# Mutating a minibinder against the eIF-4F 25 kDa subunit

Target, the eIF-4F 25 kDa subunit of flowering plants: MHNLYNNIHRPSKLASGADFHCFKQKIEPKWEDPICANGGKWTISYQRGRADTSWLYTLLAMIGEQFDHGDEICGAVVNVRKQDKISIWTKNAANEAAQLSIGRQWKEFLDYNDSIGFIFQDDSKKLDRMAKNKYTI

Starting minibinder, 74 residues: EESPEDLEERIEKLAKKFGISEEELEKVFQAIIALGEAADDEDDEDGESETEVVLKAGRKNPDNKWRMIIRKRN

Predicted starting complex, target first:
């Protein structure tokens, strides 16, 4: 077990520009997917190279079905850029109770103490630097 | 650096924290390792490596098969 743990691929080992996706088999990791068209995402940013543990915990929380509203989750992505950005993609962005539950549980699983924001898919698609978080926790 | 005993305790806590048996956790780790090795073998050009993780029957959502993908530069 511990030899496997030390050898797993992680965001810090990826080149800039790379992405690591983990999505439900039936869902494409694209906003054009009908299941995610009305969705959004919770996002956490890390200094480059600092997202490894949080990414692993995000994967395990999803695969282990630890979210109360796991049926709302499409998947997760880590984008390796100047910063490492982890996002959880959800199905029904307007379902505030479900999104808040997911965000609060996510923070708990990661022991993440800073604020996180949720952006609707429509706002993310517009390439609008003025896009605002619709929910913040 | 962490001792083998401390690492083994951390793995046990990790499995317990996320409701995954250590056996299931091993399968997830093996899948991530295989995915990473496949991604590394494609060093000569931009590419996409993919694997699938299926946990044991009896999960709350039997439709939850997970695709994991590493995408290098496009």
């Amino acid at each position: 077990m511990h030899n496997l743990y030390n050898n797993i691929h992680r965001p810090s080992k990826l080149a800039s520009g790379a992405d690591f996706h983990c999505f439900k088999q039936k869902i494409e990791p694209k906003w054009e997917d009908p299941i995610c068209a009305n969705g959004g995402k919770w996002t956490i940013s890390y200094q480059r190279g600092r997202a490894d543990t949080s990414w692993l915990y995000t994967l395990l929380a999803m695969i282990g079905e630890q979210f109360d509203h796991g049926d709302e989750i499409c998947g997760a992505v880590v984008n390796v850029r100047k910063q490492d950005k982890i996002s959880i993609w959800t199905k029904n962005a307007a379902n505030e109770a479900a999104q808040l539950s997911i965000g609060r549980q996510w923070k708990e699983f990661l022991d993440y103490n800073d604020s996180i924001g949720f952006i609707f898919q429509d706002d993310s698609k517009k390439l609008d630097r003025m896009a605002k978080n619709k929910y913040t926790i | 650096e962490e001792s083998p005993e401390d690492l083994e305790e951390r793995i046990e806590k990790l499995a317990k924290k996320f409701g995954i048996s250590e056996e299931e956790l091993e399968k997830v780790f093996q899948a991530i390792i295989a995915l990473g090795e496949a991604a590394d073998d494609e060093d000569d050009e931009d590419g996409e490596s993919e694997t699938e993780v299926v946990l044991k029957a009896g999960r709350k959502n039997p439709d939850n098969k997970w695709r994991m993908i590493i995408r290098k530069r496009n």

The binder's two helices cover a largely nonpolar target surface that includes L4, Y5, Y57, L60 and I63. Its second strand pairs with the target along D19 to Q25.

All structures and outcomes here are computed, and none has been confirmed by experiment. Each step mutates the baseline, the best design so far, and is compared with it.

## Q30->K

Binder Q30, in helix 2, rests against target L4. How does Q30->K affect predicted binding strength?

Prediction: It increases, and K30 joins the baseline. The lysine makes no steady contact, but binder V28 and F29 now reach target L60 and L56, and binder R71 hydrogen-bonds to target H21. The benefit may be indirect.

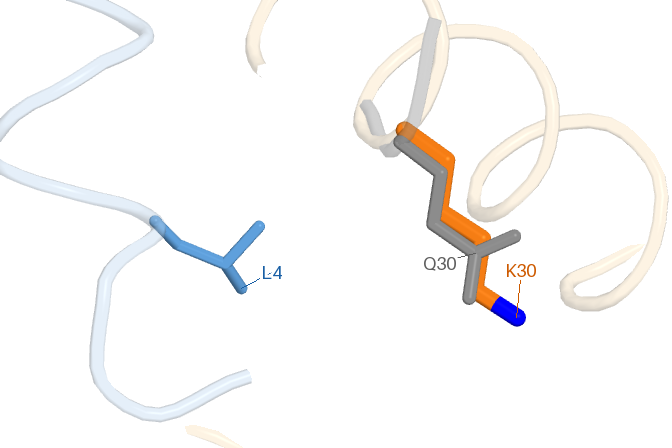
Q30->K beside target L4, with the old side chain gray, the new one orange and the target blue. The close-ups each come from a single predicted structure, whose polar contacts are dashed; the discussion ignores those that don't recur across predictions.

## I70->V

Binder I70, in strand 2, contacts target L14 and F20. Is any binding penalty expected from I70->V?

Prediction: None, and no bonus either, so I70 stays. The shorter valine loses target L14 but keeps F20, which apparently suffices.

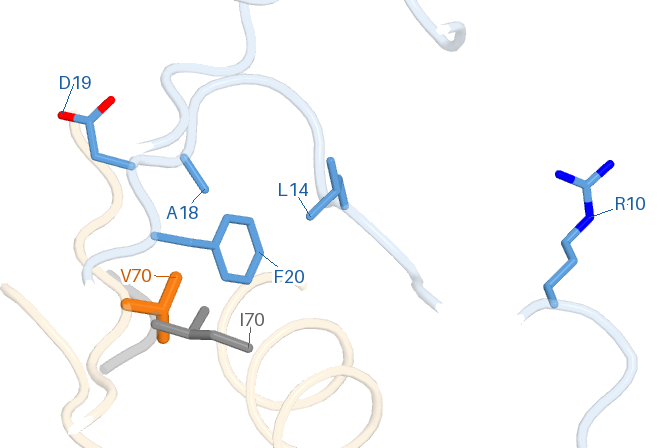
I70->V near target L14 and F20.

## K17->A and G36->A

Binder K17, in helix 1, touches target Y57 and hydrogen-bonds to the F109 backbone. Binder G36, in helix 2, grazes target R10. Should the double alanine design be prioritized?

Prediction: No; binding falls. A17 loses both contacts, and each alanine only brushes the target. The same lysine contacts vanish harmlessly with I70->V, so the cause is uncertain.

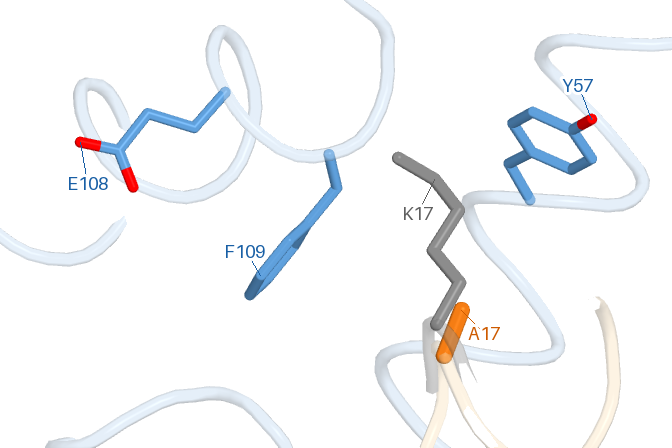
K17->A near target Y57, E108 and F109.

## I69->N

Binder I69, in strand 2, lies against target H21 and pairs with its backbone. What does I69->N do to modelled binding?

Prediction: Binding weakens. Asparagine keeps these contacts and adds a hydrogen bond to H21, while binder R71 loses hold of that histidine. A branched, nonpolar side chain probably suits this strand better.

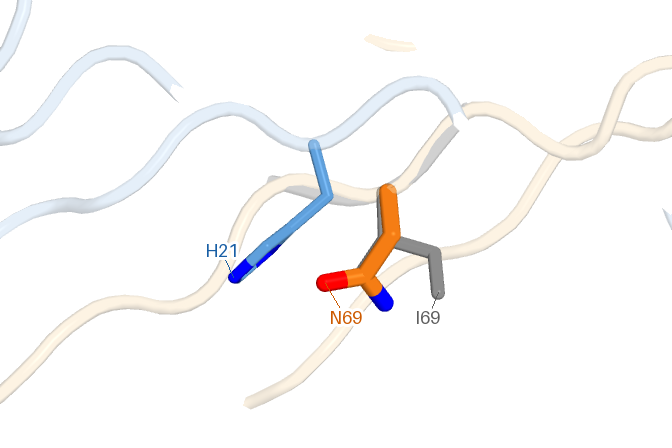
I69->N beside target H21.

## V28->T and R59->Y

Binder V28, in helix 2, contacts target L60 and I63, while the backbone of binder loop residue R59 hydrogen-bonds to target E65. Do these mutations carry a predicted penalty?

Prediction: Yes. Y59 meets target I63, but T28 hardly reaches either of valine's partners. A hydroxyl may suit that greasy patch poorly, though neither mutation is tested alone.

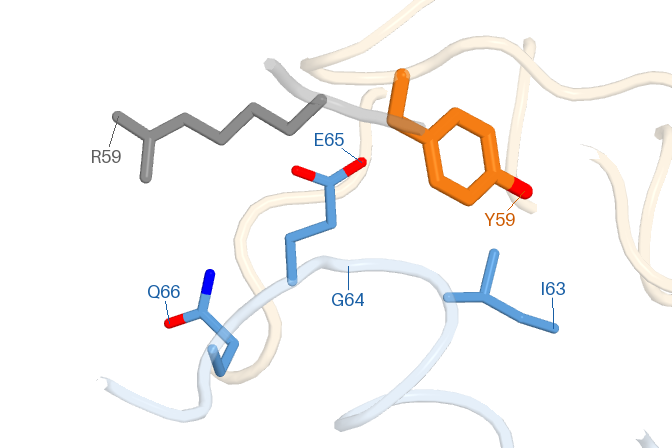
R59->Y near target I63, G64 and E65.

## L55->K

Binder L55, in strand 1, only skims target I63. Does L55->K deserve priority?

Prediction: No; binding falls sharply. Lysine finds no stable partner, and helix 1 loses contacts with target Y5 and Y57. The leucine may support the binder's own core, where a charge would be disruptive.

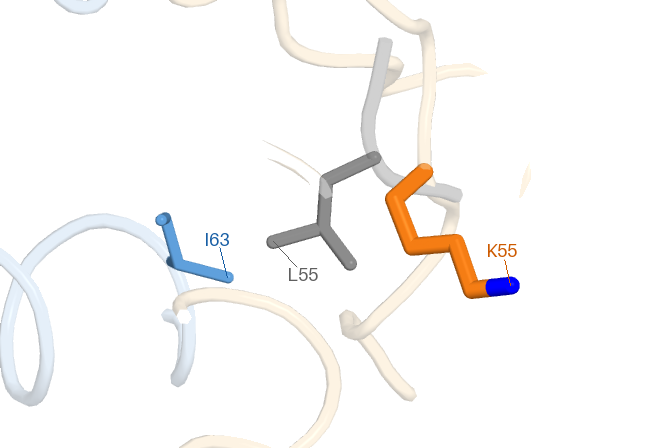
L55->K near target I63.

## W66->Y and I70->V

In binder strand 2, W66 nestles among target C22, F23, K24, M62 and I63, and I70 meets target L14 and F20. What is the computed impact of mutating both?

Prediction: Binding is about the same, and neither mutation is kept. Tyrosine preserves tryptophan's contacts and hydrogen-bonds to the target M62 backbone, while valine again loses target L14. A smaller aromatic ring seems adequate.

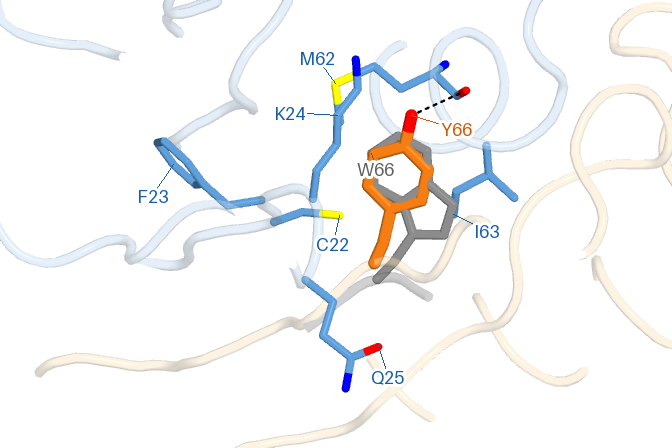
W66->Y among target C22, K24, M62 and I63.

## L55->V

Binder L55 sits at the fringe of target I63. Is there a predicted cost to L55->V?

Prediction: Yes, a penalty. Valine has no lasting target contact. It does less harm than lysine, suggesting that both nonpolar character and leucine's reach matter.

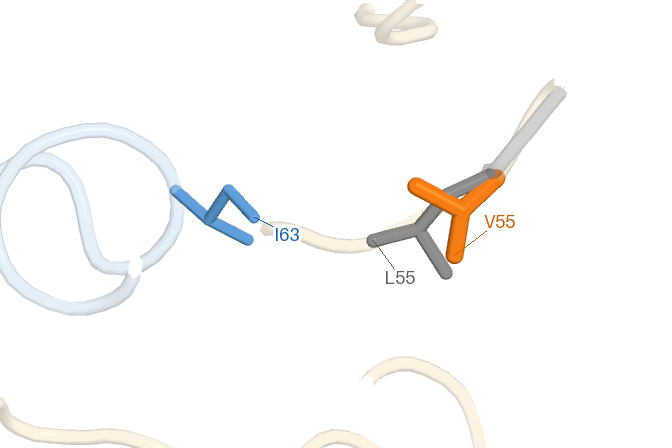
L55->V near target I63.

## R10->P and V28->I

Binder R10, in helix 1, leans on and hydrogen-bonds to target Y5. Binder V28 contacts target L60 and I63. Should this pair of mutations be prioritized?

Prediction: No; binding drops. I28 keeps both partners, whereas P10 loses Y5. Proline lacks the backbone NH that helices rely on and is the likelier culprit, although its effect is not isolated.

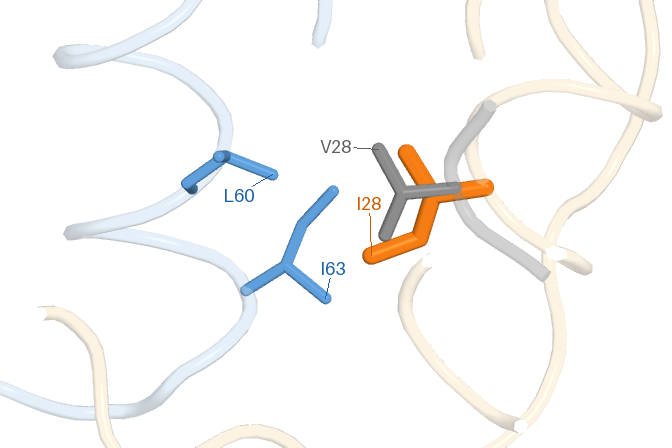
V28->I beside target L60 and I63.

## F18->R and L55->G

Binder F18, in helix 1, fits among target Y57, L60, A61, Q66 and F109, while binder L55 brushes target I63. How does predicted binding respond to these mutations?

Prediction: It decreases greatly. The binder shifts, with R18 keeping only Q66 and F109 and G55 making no steady contact. Losing the aromatic anchor and loosening the fold could both contribute.

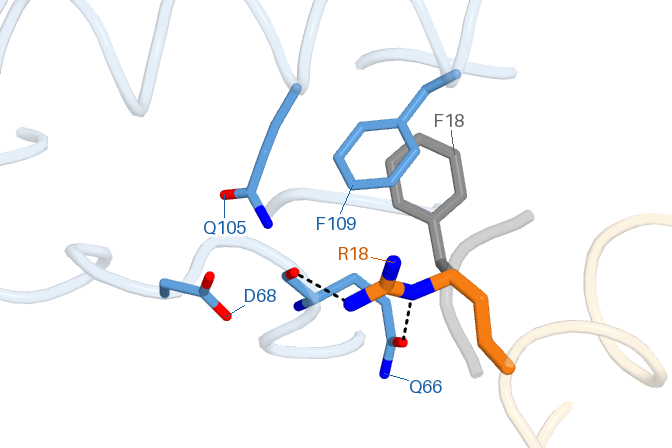
F18->R near target Q66 and F109, with the old binder laid onto the new pose.

## V28->P

Binder V28 faces target L60 and I63 from within helix 2. Is a penalty expected from V28->P?

Prediction: Yes, a large one. Proline loses L60 and scarcely meets I63, and binder L14 also leaves target L60. A distorted helix probably unsettles the surrounding packing.

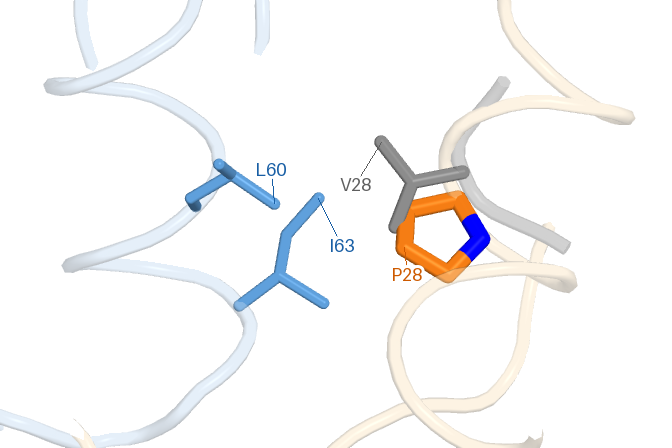
V28->P beside target L60 and I63.

## R71->K

Binder R71, in strand 2, pairs with the target D19 backbone and both touches and hydrogen-bonds to target H21. Is R71->K worth prioritizing?

Prediction: Not particularly; binding is essentially unchanged, and R71 stays. Lysine keeps the pairing and packing, so the lost hydrogen bond to H21 looks dispensable.

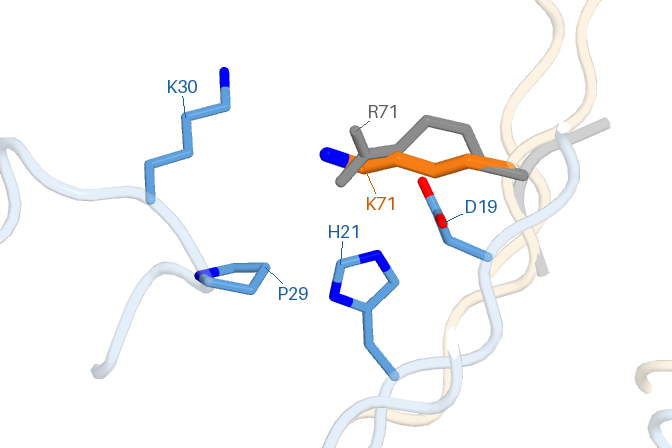
R71->K near target D19 and H21.

## D40->Y

Binder D40, in helix 2, forms a salt bridge with target R10. What is the modelled effect of D40->Y?

Prediction: Binding strength decreases. Tyrosine finds no steady partner, and the lost charge pairing is a plausible cause.

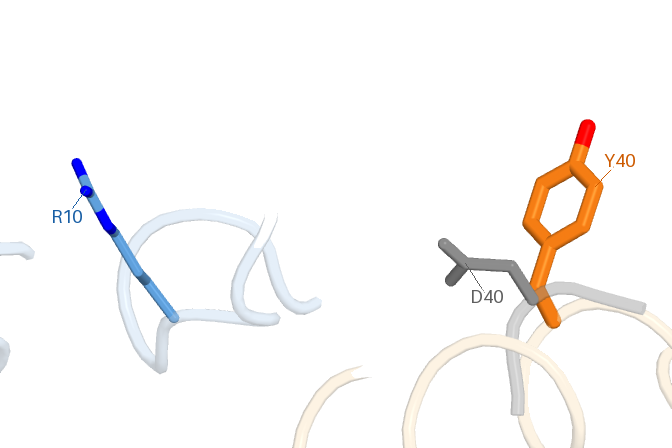
D40->Y near target R10.

## I33->A

Binder I33, in helix 2, rests on target L4 and N7. Does I33->A bring a predicted penalty?

Prediction: Neither penalty nor bonus, so I33 remains. Alanine only grazes target L4, N7 and I8, suggesting that bulk here adds little.

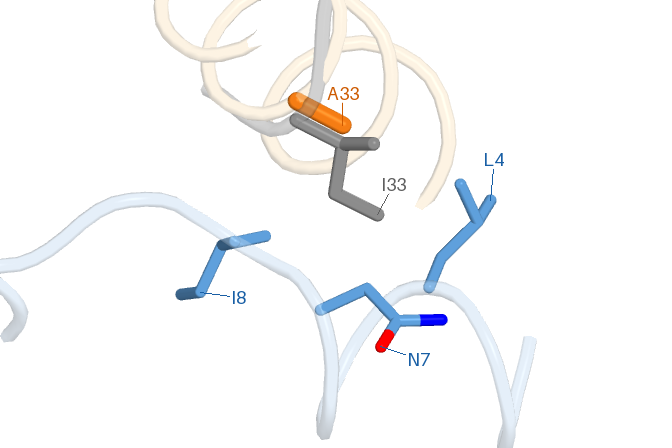
I33->A near target L4, N7 and I8.

## K65->L

Binder K65, in strand 2, lies against target Q25 and pairs with its backbone. Should K65->L get priority?

Prediction: There is no particular reason; binding holds level, and K65 stays. Leucine keeps both interactions, which apparently need no positive charge.

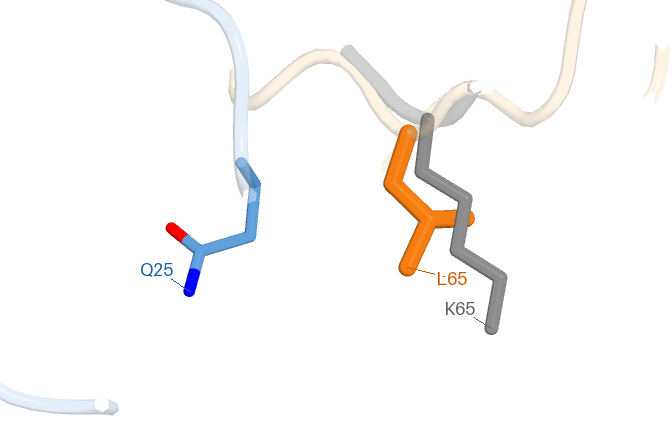
K65->L beside target Q25.

## F18->N and M68->S

Binder F18 occupies the target patch around Y57, L60 and F109. Binder M68, in strand 2, covers target F20 and C22. How do these mutations affect computed binding?

Prediction: It weakens greatly. The binder moves, N18 retains only F109, and S68 makes just glancing contacts. Small polar groups probably cannot cover these nonpolar surfaces, though each mutation's share is unknown.

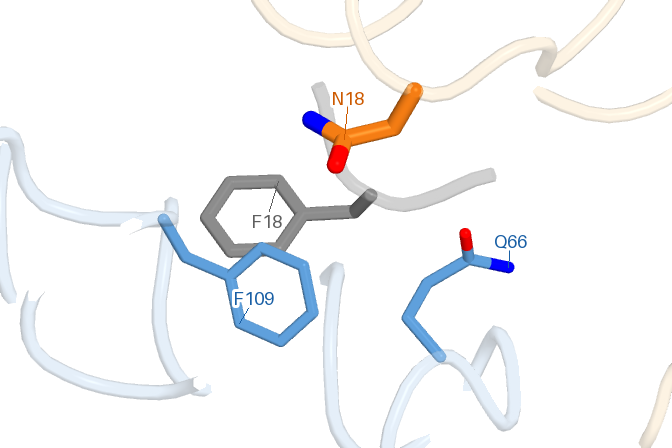
F18->N near target Q66 and F109, with the old binder overlaid on the new pose.

## D43->K and N64->Q

Both positions lie in binder loops. D43 has no steady target contact, and N64 hydrogen-bonds to target E65. Is any binding penalty predicted?

Prediction: None; it is a bonus, and both mutations join the baseline. K43 remains unpartnered, and Q64 trades E65 for light contact with target K24 and Q25. Binder R59 gains a backbone hydrogen bond to target I63 and packing against G64. The loop may settle better, but neither mutation can be credited alone.

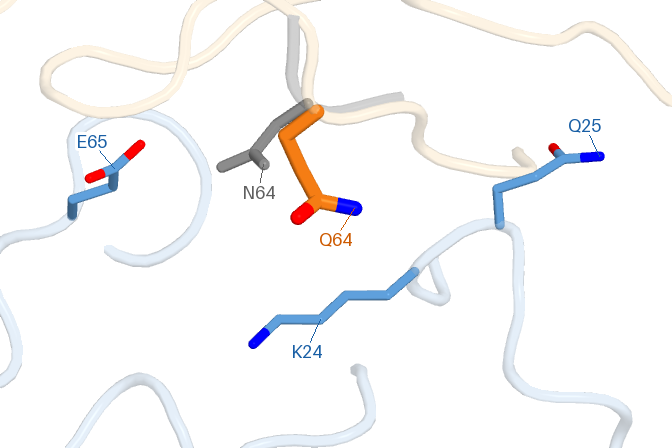
N64->Q near target K24, Q25 and E65.

## The resulting design

The best design overall carries Q30->K, D43->K and N64->Q. Its interface is modelled with confidence, and it is predicted to bind better than the start.

Final sequence: EESPEDLEERIEKLAKKFGISEEELEKVFKAIIALGEAADDEKDEDGESETEVVLKAGRKNPDQKWRMIIRKRN

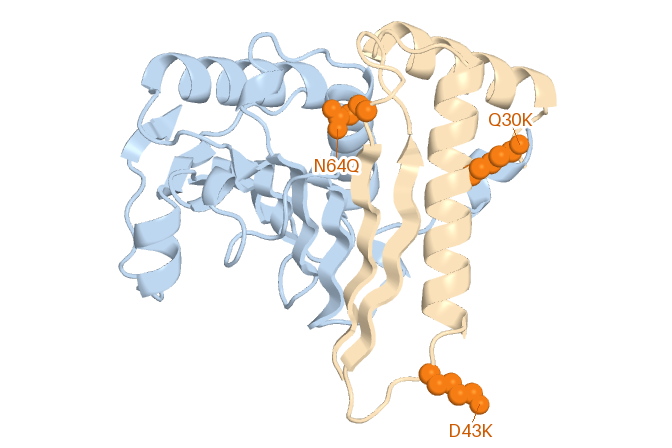
The final complex, with the target pale blue, the binder pale orange and the mutated side chains as orange spheres.

## What this target wants

The predictions favor nonpolar cover for the target surface around L60 and I63. In the binder, that means valine at 28, leucine at 55 and probably an aromatic ring at 18, although F18 is only mutated alongside other positions.

Along the paired strand, they favor an aromatic residue at binder position 66, isoleucine at 69, isoleucine or valine at 70, and probably a long nonpolar side chain at 68. They also favor keeping the acidic D40 and adopting K30 and the K43 and Q64 pair. Binder positions 33, 65 and 71 tolerate the replacements tried.

The predictions argue against proline within the contacting helices, a charged or shorter residue at binder position 55, and polar substitutes at the main nonpolar contacts, even when they add a hydrogen bond.